# An antibody Fv against a bacterial cold-shock domain

A tryptophan on a β-strand, with phenylalanines clustered nearby and charged residues around the rim, marked the binding site on this target, a bacterial protein containing a cold-shock domain (CSD).

Target sequence: MLLAAVSHSGSVQSGVRRRPTHTPNTGENAVSERKTGTVKWFNDAKGFGFIESDSGDVFVHHSAIRGEGFKSLAEGQKVEFDLVQGQKGPAAEGVQPL

Starting Fv: VH: EVQLVESGGGLVQPGGSLRLSCSASGFSLDSSLIHWVRQVPGKGLVWISFTFMYIGETAYADSVRGRFIISRDNAKNTLYLEMNNLRGEDTAVYYCARESGSHIDWGQGTLVTVSS VL: DIQLTQSPDSLAVSLGERATINCKSSQSLTSYNGRNYFLNWYQQRPGQPPRLLIHWGSNRASGVPDRFSGSGFGTDFTLTITSLQAEDVAIYYCQQDLQEPLTFGQGTKLEIK

A model of the two together, with the target as the first chain:
């Protein structure tokens, strides 16, 4: 695996050893609002990309995409998502194709 | 318009140092994957480094690890490749390239010659 | 490291004819979602930087004529240029994007016969 935000440890082909990008324990009531956007790019090899929204580029990790198994997105795909404040900036959770 | 412009190449003696610049316009370095790739004149392409500043990830080919260092100046939207302890085999045209999903944009390249 | 071996090293093809360039990888380039092969094809004309032709096995990059096509699976990939044009004279490289270090094939020089 070329580059894994999650993973010195997750570079097995068969394993999904990504840390969750959903923030399961935000002790804070961060503003979580459904936004819409268009996938700017998504890199299947690295498992992440960006969604273009009205408020700028929003980071998306594959584990934030609703569904089972390893998921991905296509450039230009319209999506809805929860905008959250991640440690490194705005991020998407609960990402679902429209 | 997306553009990348490399600069800072030139002639340097073995053991010397040189800093290359990759000036970006039309996009943010923060949401892009940036590669350095080099090409010995008349020969093939060789990847030397990758960086994704959003998450702070940087990787180097073994041949340059420990000698080449990536840094940046956000105010100038510019990425730097600091090349130290240069050797003859480092002689090449150096390209920076931006990867964003299905798009890869290349600069024009800058020539580095390591010779006494 | 993943080695990529191109064949042939050079070829000469008549205008309007078909050119076929092969790339063999030392290991499978299949994505973990099974959907893509992490192999790219580049064209480099004399004195110019590389230009992406084919992204991830078979996806033609924006602005690339449909006479260029990529195919293959696993470890064996092919770039096909139909109806060869004069501007297609270049060196062609395959490149894997599965794992570090990223690696390129040695290149294939395409000439007009």
């Amino acid at each position: 695996m070329l580059l894994a935000a999650v993973s010195h440890s997750g570079s097995v082909q068969s394993g999904v050893r990504r840390r969750p990008t959903h923030t399961p324990n935000t002790g804070e009531n961060a503003v979580s609002e459904r936004k819409t956007g268009t996938v700017k790019w998504f890199n299947d090899a690295k498992g992440f990309g960006f969604i273009e929204s009205d408020s700028g580029d929003v980071f998306v990790h594959h584990s934030a995409i609703r569904g089972e198994g390893f998921k991905s997105l296509a450039e230009g795909q319209k999506v809805e998502f929860d905008l959250v404040q991640g440690q490194k900036g705005p991020a998407a959770e609960g990402v679902q194709p429209l | 318009e997306v553009q990348l412009v490399e600069s800072g190449g030139g002639l340097v003696q073995p053991g010397g140092s040189l800093r290359l610049s990759c000036s970006a316009s039309g996009f943010s370095l923060d949401s892009s994957l940036i590669h350095w790739v080099r090409q010995v004149p008349g020969k093939g392409l060789v990847w030397i480094s990758f960086t994704f500043m959003y998450i702070g990830e940087t990787a180097y080919a073994d041949s340059v690890r420990g000698r080449f260092i990536i840094s940046r100046d956000n105010a100038k939207n510019t990425l730097y490749l600091e090349m130290n302890n240069l050797r003859g085999e480092d002689t090449a045209v150096y390209y920076c390239a931006r990867e964003s999903g299905s798009h890869i944009d290349w600069g024009q390249g800058t020539l580095v010659t390591v010779s006494s | 490291d993943i080695q990529l071996t191109q064949s042939p090293d050079s070829l000469a093809v008549s205008l309007g004819e078909r050119a076929t360039i092969n790339c063999k990888s030392s290991q499978s380039l299949t994505s973990y979602n099974g959907r893509n092969y992490f192999l790219n094809w580049y064209q480099q004309r004399p004195g110019q930087p590389p230009r992406l032709l084919i992204h991830w096995g078979s996806n033609r990059a924006s602005g690339v004529p449909d006479r260029f096509s990529g195919s293959g699976f696993g470890t064996d990939f092919t770039l096909t240029i139909t109806s060869l044009q004069a501007e297609d004279v270049a060196i062609y490289y395959c490149q894997q994007d599965l794992q570090e270090p990223l690696t390129f094939g040695q290149g294939t020089k395409l000439e007009i016969k």

All structures were computed, and every effect described here rests on a model's assessment of the predicted interface, not on measurement. Numbering runs sequentially along each chain rather than by an antibody scheme. Binder residues are labelled VH or VL; the others belong to the target.

In the starting model, CDR-H1 and CDR-H2 covered Trp41, Phe48, Phe50 and Phe59. CDR-H3 reached Asn43 and Glu75, while VL met the loop from Asp44 to Lys46. Each variant was compared with the baseline, the best design up to that point.

## The loops around Trp41

VH glycine 101, which only grazed Trp41 and Phe42 from CDR-H3, was changed to phenylalanine. The substitution was predicted to be deleterious. The new residue could not be placed with confidence, so contacts offered no explanation, although a rigid ring may have been hard to accommodate.

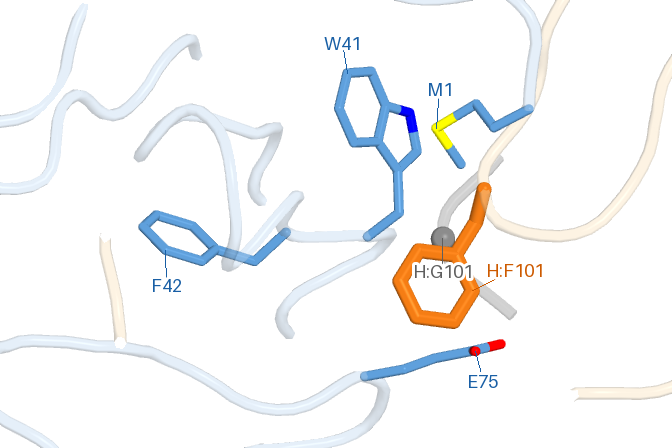
VH glycine 101 to phenylalanine near Trp41, Phe42 and Glu75, with the old residue gray, the new one orange and the target blue. These views use one predicted model apiece and draw its polar contacts as dashes; a bond that most other predictions lack is treated as absent in the text.

VH histidine 103, a hydrogen-bond partner of Glu75 in the same loop, was changed to tyrosine. The predicted effect was neutral. Tyrosine made no lasting contact with the target, suggesting that this hydrogen bond contributed little.

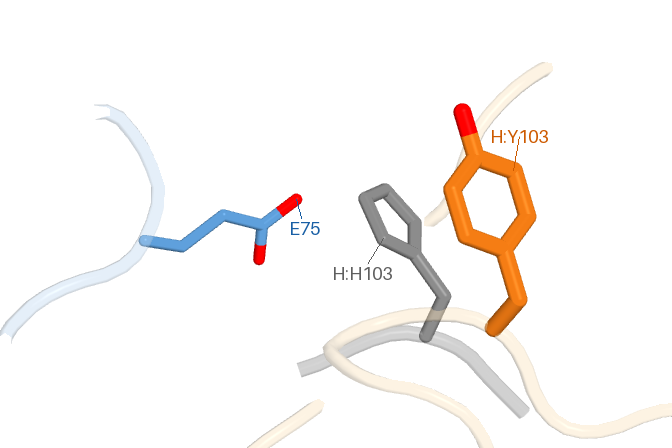
VH histidine 103 to tyrosine, shown with Glu75.

In CDR-H1, VH leucine 33 to valine shortened a side chain that lay against Trp41, Lys46 and Phe48. This was predicted to be harmless, and the baseline was retained. Valine lost steady contact with the target, but VL Tyr32 gained packing with Lys46, Gly47 and His62, perhaps in compensation.

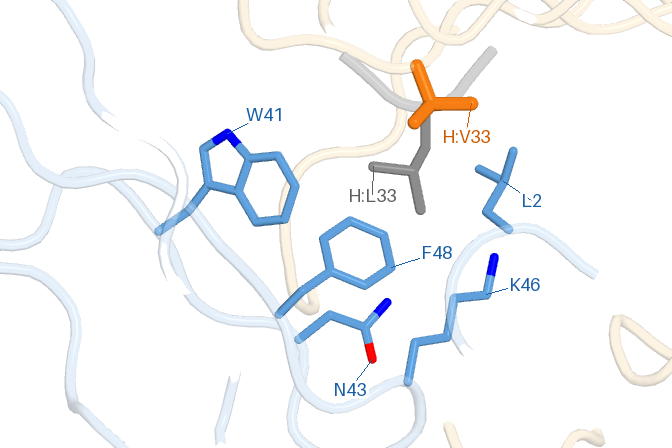
VH leucine 33 to valine near Trp41, Lys46 and Phe48.

Another variant changed VH glycine 101, at the fringe of Trp41 and Phe42, to valine. Predicted affinity was lower. Again the model gave no reliable placement. Valine branches next to the backbone and may have restricted the shape of the loop.

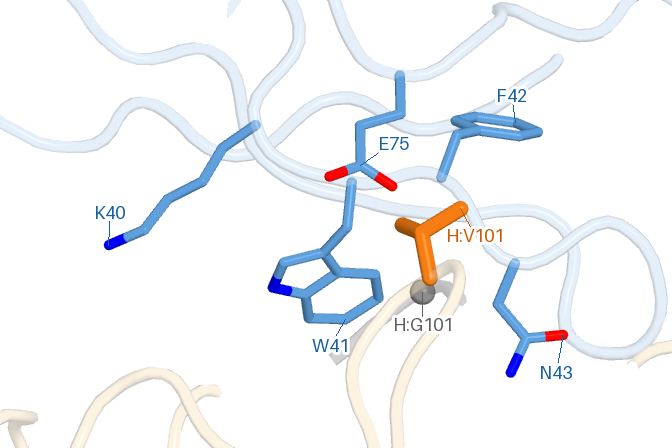
VH glycine 101 to valine, laid onto the earlier design's pose, near Trp41, Phe42 and Glu75.

## The phenylalanine patch and the Glu75 edge

VH phenylalanine 52 to valine replaced a CDR-H2 ring that rested on Phe48, Phe50 and Phe59. The variant was a far better predicted binder and became the baseline. Valine touched only Phe48, and the Fv shifted: VH Ser31 gained a hydrogen bond to Lys40, while VH Ser100 left Trp41. The large ring had probably kept the surfaces from settling together. An aromatic patch does not necessarily call for an aromatic partner at every position.

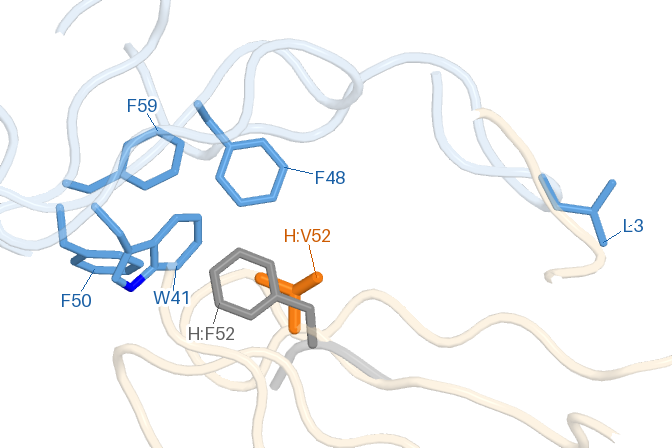
VH phenylalanine 52 to valine beside Phe48, Phe50 and Phe59.

On this baseline, VH serine 102 of CDR-H3 just brushed Glu75. Its replacement by tyrosine was predicted to impair binding. Contact with Glu75 remained marginal, so the ring added bulk without finding a partner.

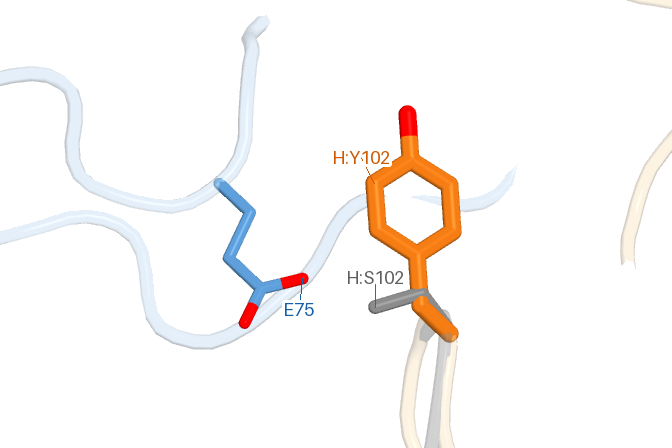
VH serine 102 to tyrosine, shown with Glu75.

VH valine 52 to isoleucine slightly enlarged the side chain facing Phe48. Predicted affinity was essentially unchanged, and valine stayed. Isoleucine kept Phe48 and also reached Leu2 and Val6 near the target's N-terminus. The position seemed to accept either branched aliphatic residue, with no reward for the extra contacts.

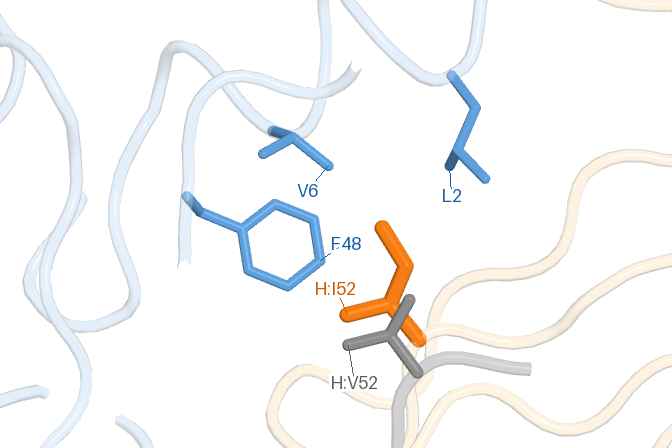
VH valine 52 to isoleucine near Leu2, Val6 and Phe48.

VH tyrosine 54 of CDR-H2 lay against Phe50, Phe59, Lys88 and Gly89, and hydrogen-bonded to the backbone of Gly89 and Pro90. Changing it to tryptophan gave a poorer predicted binder. The packing survived and VL Trp56 gained contact with Asp44, but the backbone hydrogen bonds disappeared. Tyrosine probably suited this spot because it offered both a ring and a well-placed hydroxyl.

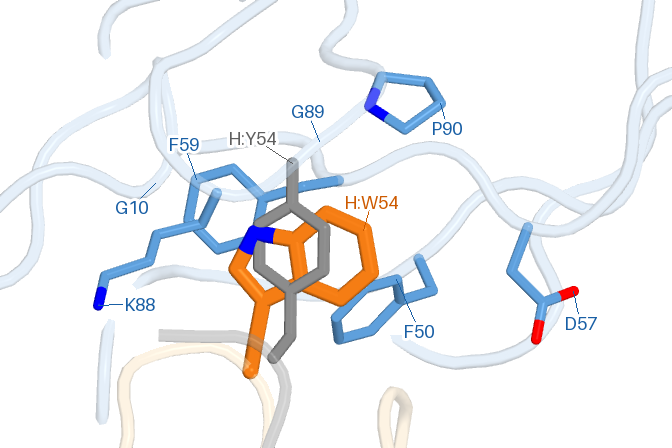
VH tyrosine 54 to tryptophan among Phe50, Phe59, Lys88, Gly89 and Pro90.

VH glycine 101, now in faint contact with Trp41, was changed to leucine. This was predicted to be strongly deleterious. Its placement was too uncertain to reveal a cause, but like phenylalanine and valine, it introduced a hydrophobic side chain where there had been none.

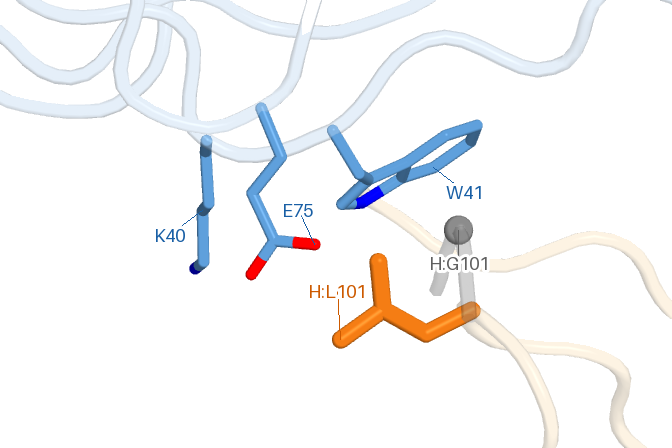
VH glycine 101 to leucine near Lys40, Trp41 and Glu75.

VH serine 102 to threonine added a methyl group to the residue skirting Glu75. Predicted affinity fell. Threonine still hardly met Glu75, although VH Val52 picked up Leu2 and VL Trp56 picked up Asp44. The contacts did not explain the loss; together with the tyrosine result, it suggested a preference for the smaller serine.

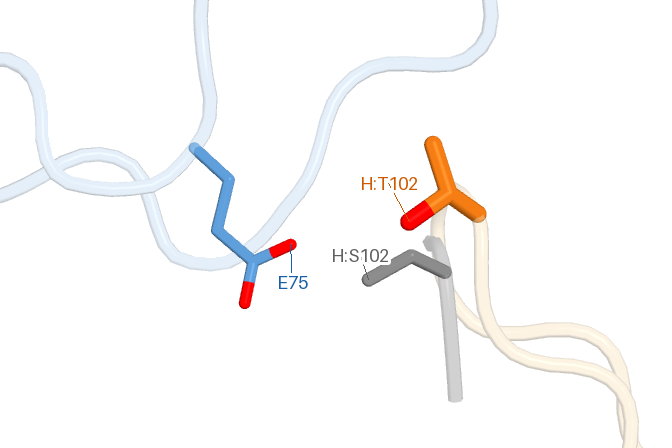
VH serine 102 to threonine, shown with Glu75.

## Around Lys40, Asp57 and Phe48

VH serine 31 of CDR-H1 hydrogen-bonded to Lys40 and Asp57, bonded to Trp41 through its backbone, and sat against Phe50 and Asp57. Substitution with histidine was predicted to be harmful. Histidine kept the packing but none of the hydrogen bonds, and VH Leu33 lost Trp41. Though polar, the ring was apparently too large to reproduce serine's geometry.

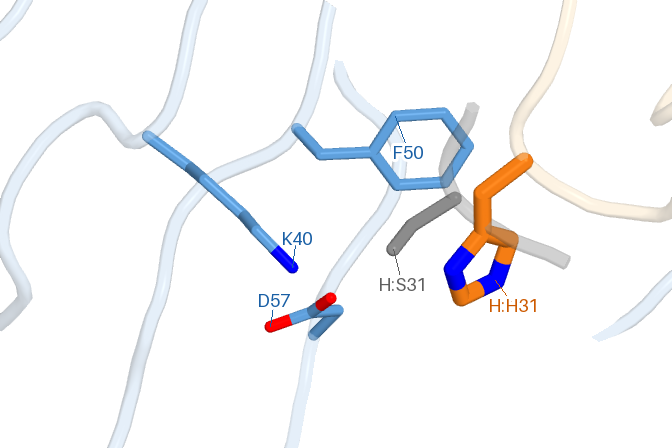
VH serine 31 to histidine beside Lys40, Phe50 and Asp57.

VH glutamate 57 in CDR-H2, which touched Leu2, was changed to leucine. The substitution was predicted to improve binding and was carried into the baseline. The pose shifted, with leucine now against Phe48. VH Ile55 also gained Phe48, and VH Val52 gained Phe50. Exchanging a carboxylate for a hydrocarbon probably let the loop close over the aromatic patch without the cost of burying a charge.

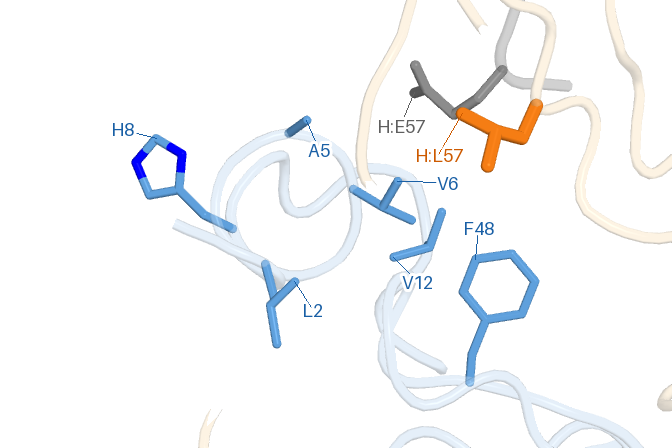
VH glutamate 57 to leucine near Phe48 and the N-terminal residues Leu2 and Val6.

VH serine 31, still bonded to Lys40, Trp41 and Asp57, was next changed to isoleucine. The variant was a poorer predicted binder. Isoleucine kept the backbone bond to Trp41 and packed against Lys40, Phe50 and Asp57, but could make no side-chain hydrogen bonds. VH Tyr54 also lost Phe59 and its bond to Pro90. As with histidine, packing seemed an inadequate replacement for a small hydroxyl between charged residues.

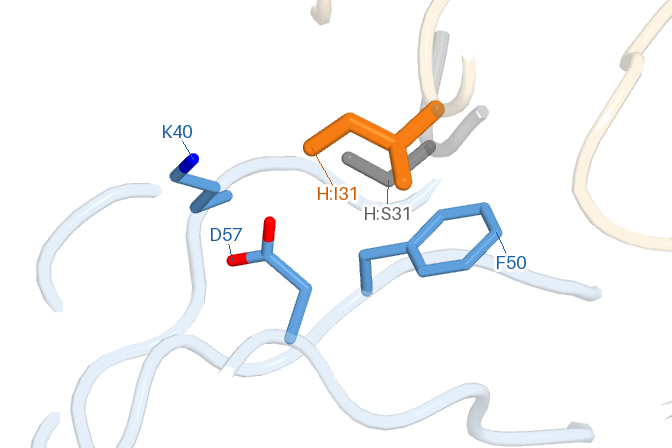
VH serine 31 to isoleucine beside Lys40, Phe50 and Asp57.

## The Lys46 loop and the CDR3 rim

VL leucine 102 in CDR-L3 had no consistent target contact and was changed to aspartate. The substitution was predicted to be neutral and was not kept. Aspartate also stayed clear of the target, which probably explained the tolerance, although VL Trp56 lost contact with Asn43.

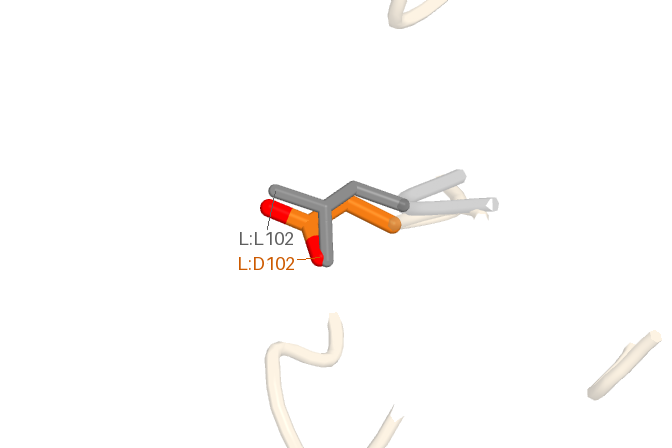
VL leucine 102 to aspartate, with no target residue near enough to be drawn.

VH glycine 101, lightly touching Trp41 and Glu75 on this baseline, was changed to glutamine. Predicted affinity stayed about the same, so glycine remained. Glutamine hydrogen-bonded to the backbone of Phe42, Leu73 and Glu75 and packed against Phe42, Ala74 and Glu75, while VH His103 lost its bond to Glu75. Size alone was therefore unlikely to explain the earlier results here, though those came from different baselines. A flexible amide could apparently satisfy backbone groups that hydrophobic side chains could not, but without net gain.

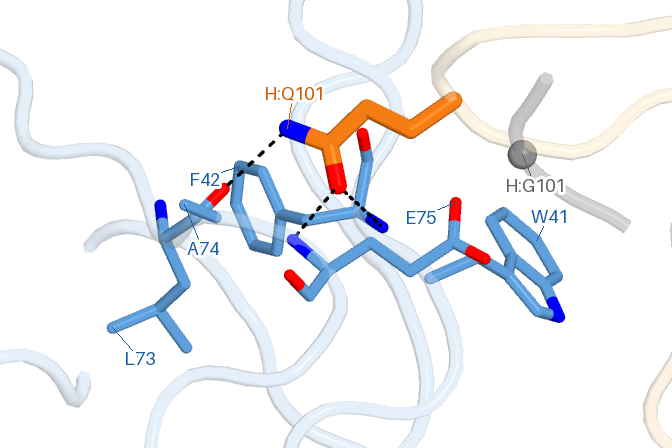
VH glutamine replacing glycine 101 near Phe42, Leu73, Ala74 and Glu75.

VH phenylalanine 50, at the base of CDR-H2, leaned on Lys46. Changing it to proline was predicted to be highly harmful. Proline made no steady contact, VH Leu57 lost Phe48, and VH Ser102 lost a hydrogen bond it had formed with Glu75. Besides removing the ring from the lysine, proline may have distorted the strand supporting the loop.

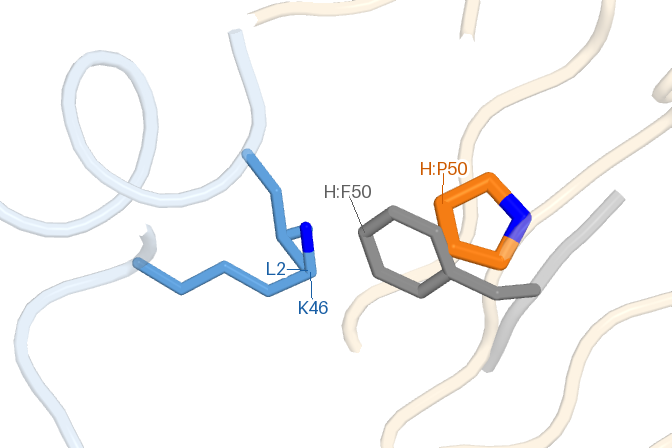
VH phenylalanine 50 to proline, shown with Leu2 and Lys46.

VH arginine 98 to leucine removed a positive charge at the base of CDR-H3, close to the likewise positive Lys40. The variant had lower predicted affinity. Leucine did not engage the target, VH His103 lost its bond to Glu75, and VL Glu100 gained contact with Leu2. Arginine at this position often supports CDR-H3, a role that may have outweighed any repulsion.

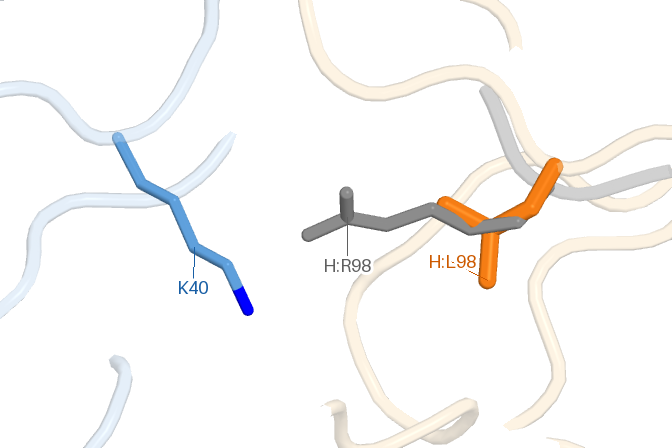
VH arginine 98 to leucine, shown with Lys40.

VL glutamate 100 of CDR-L3, which formed a salt bridge with Lys46, was changed to serine. This was predicted to impair binding. Serine had no stable contact, and VH Ile55 lost Lys88. The short, neutral side chain presumably could not replace the charge pairing.

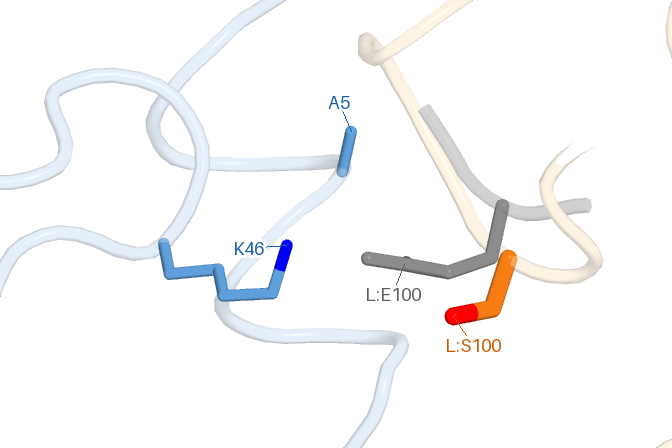
VL glutamate 100 to serine, shown with Ala5 and Lys46.

## The assembled interface

The best design carried two substitutions, both in CDR-H2: VH phenylalanine 52 to valine and VH glutamate 57 to leucine. It was a far better predicted binder than the starting Fv, although its interface was modelled with only moderate confidence.

Final Fv: VH: EVQLVESGGGLVQPGGSLRLSCSASGFSLDSSLIHWVRQVPGKGLVWISFTVMYIGLTAYADSVRGRFIISRDNAKNTLYLEMNNLRGEDTAVYYCARESGSHIDWGQGTLVTVSS VL: DIQLTQSPDSLAVSLGERATINCKSSQSLTSYNGRNYFLNWYQQRPGQPPRLLIHWGSNRASGVPDRFSGSGFGTDFTLTITSLQAEDVAIYYCQQDLQEPLTFGQGTKLEIK

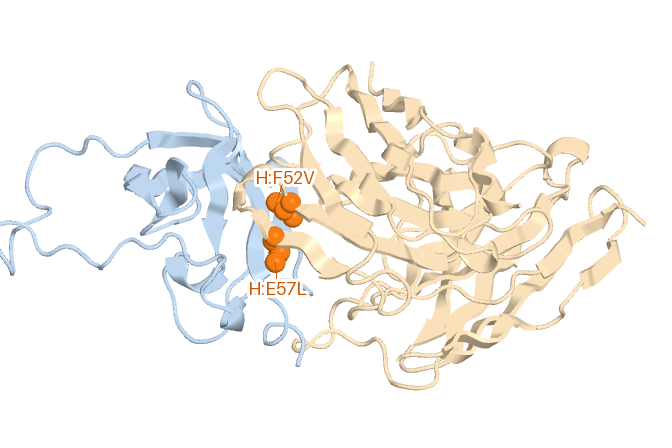
The final complex, with the target pale blue, the binder pale orange and side chains that differ from the start as orange spheres.

The predictions favored aliphatic side chains over the target's phenylalanine patch: valine or isoleucine at VH 52 and leucine at VH 57, alongside VH Ile55. Around that core they favored specific partners. These were a small hydroxyl at VH 31 for Lys40 and Asp57, a tyrosine at VH 54 to cover Phe50 and Phe59 while bonding to the Pro90 backbone, and both VH Phe50 and an acidic VL 100 for Lys46. In CDR-H3 they favored keeping VH Arg98 and VH Ser102, with glycine or glutamine at VH 101. The changes tried at VH 33, VH 103 and VL 102 made little predicted difference.

The features to avoid, according to the models, were phenylalanine at VH 52, glutamate at VH 57, proline at VH 50, tryptophan at VH 54, larger residues at VH 31 or VH 102, and hydrophobic side chains at VH 101.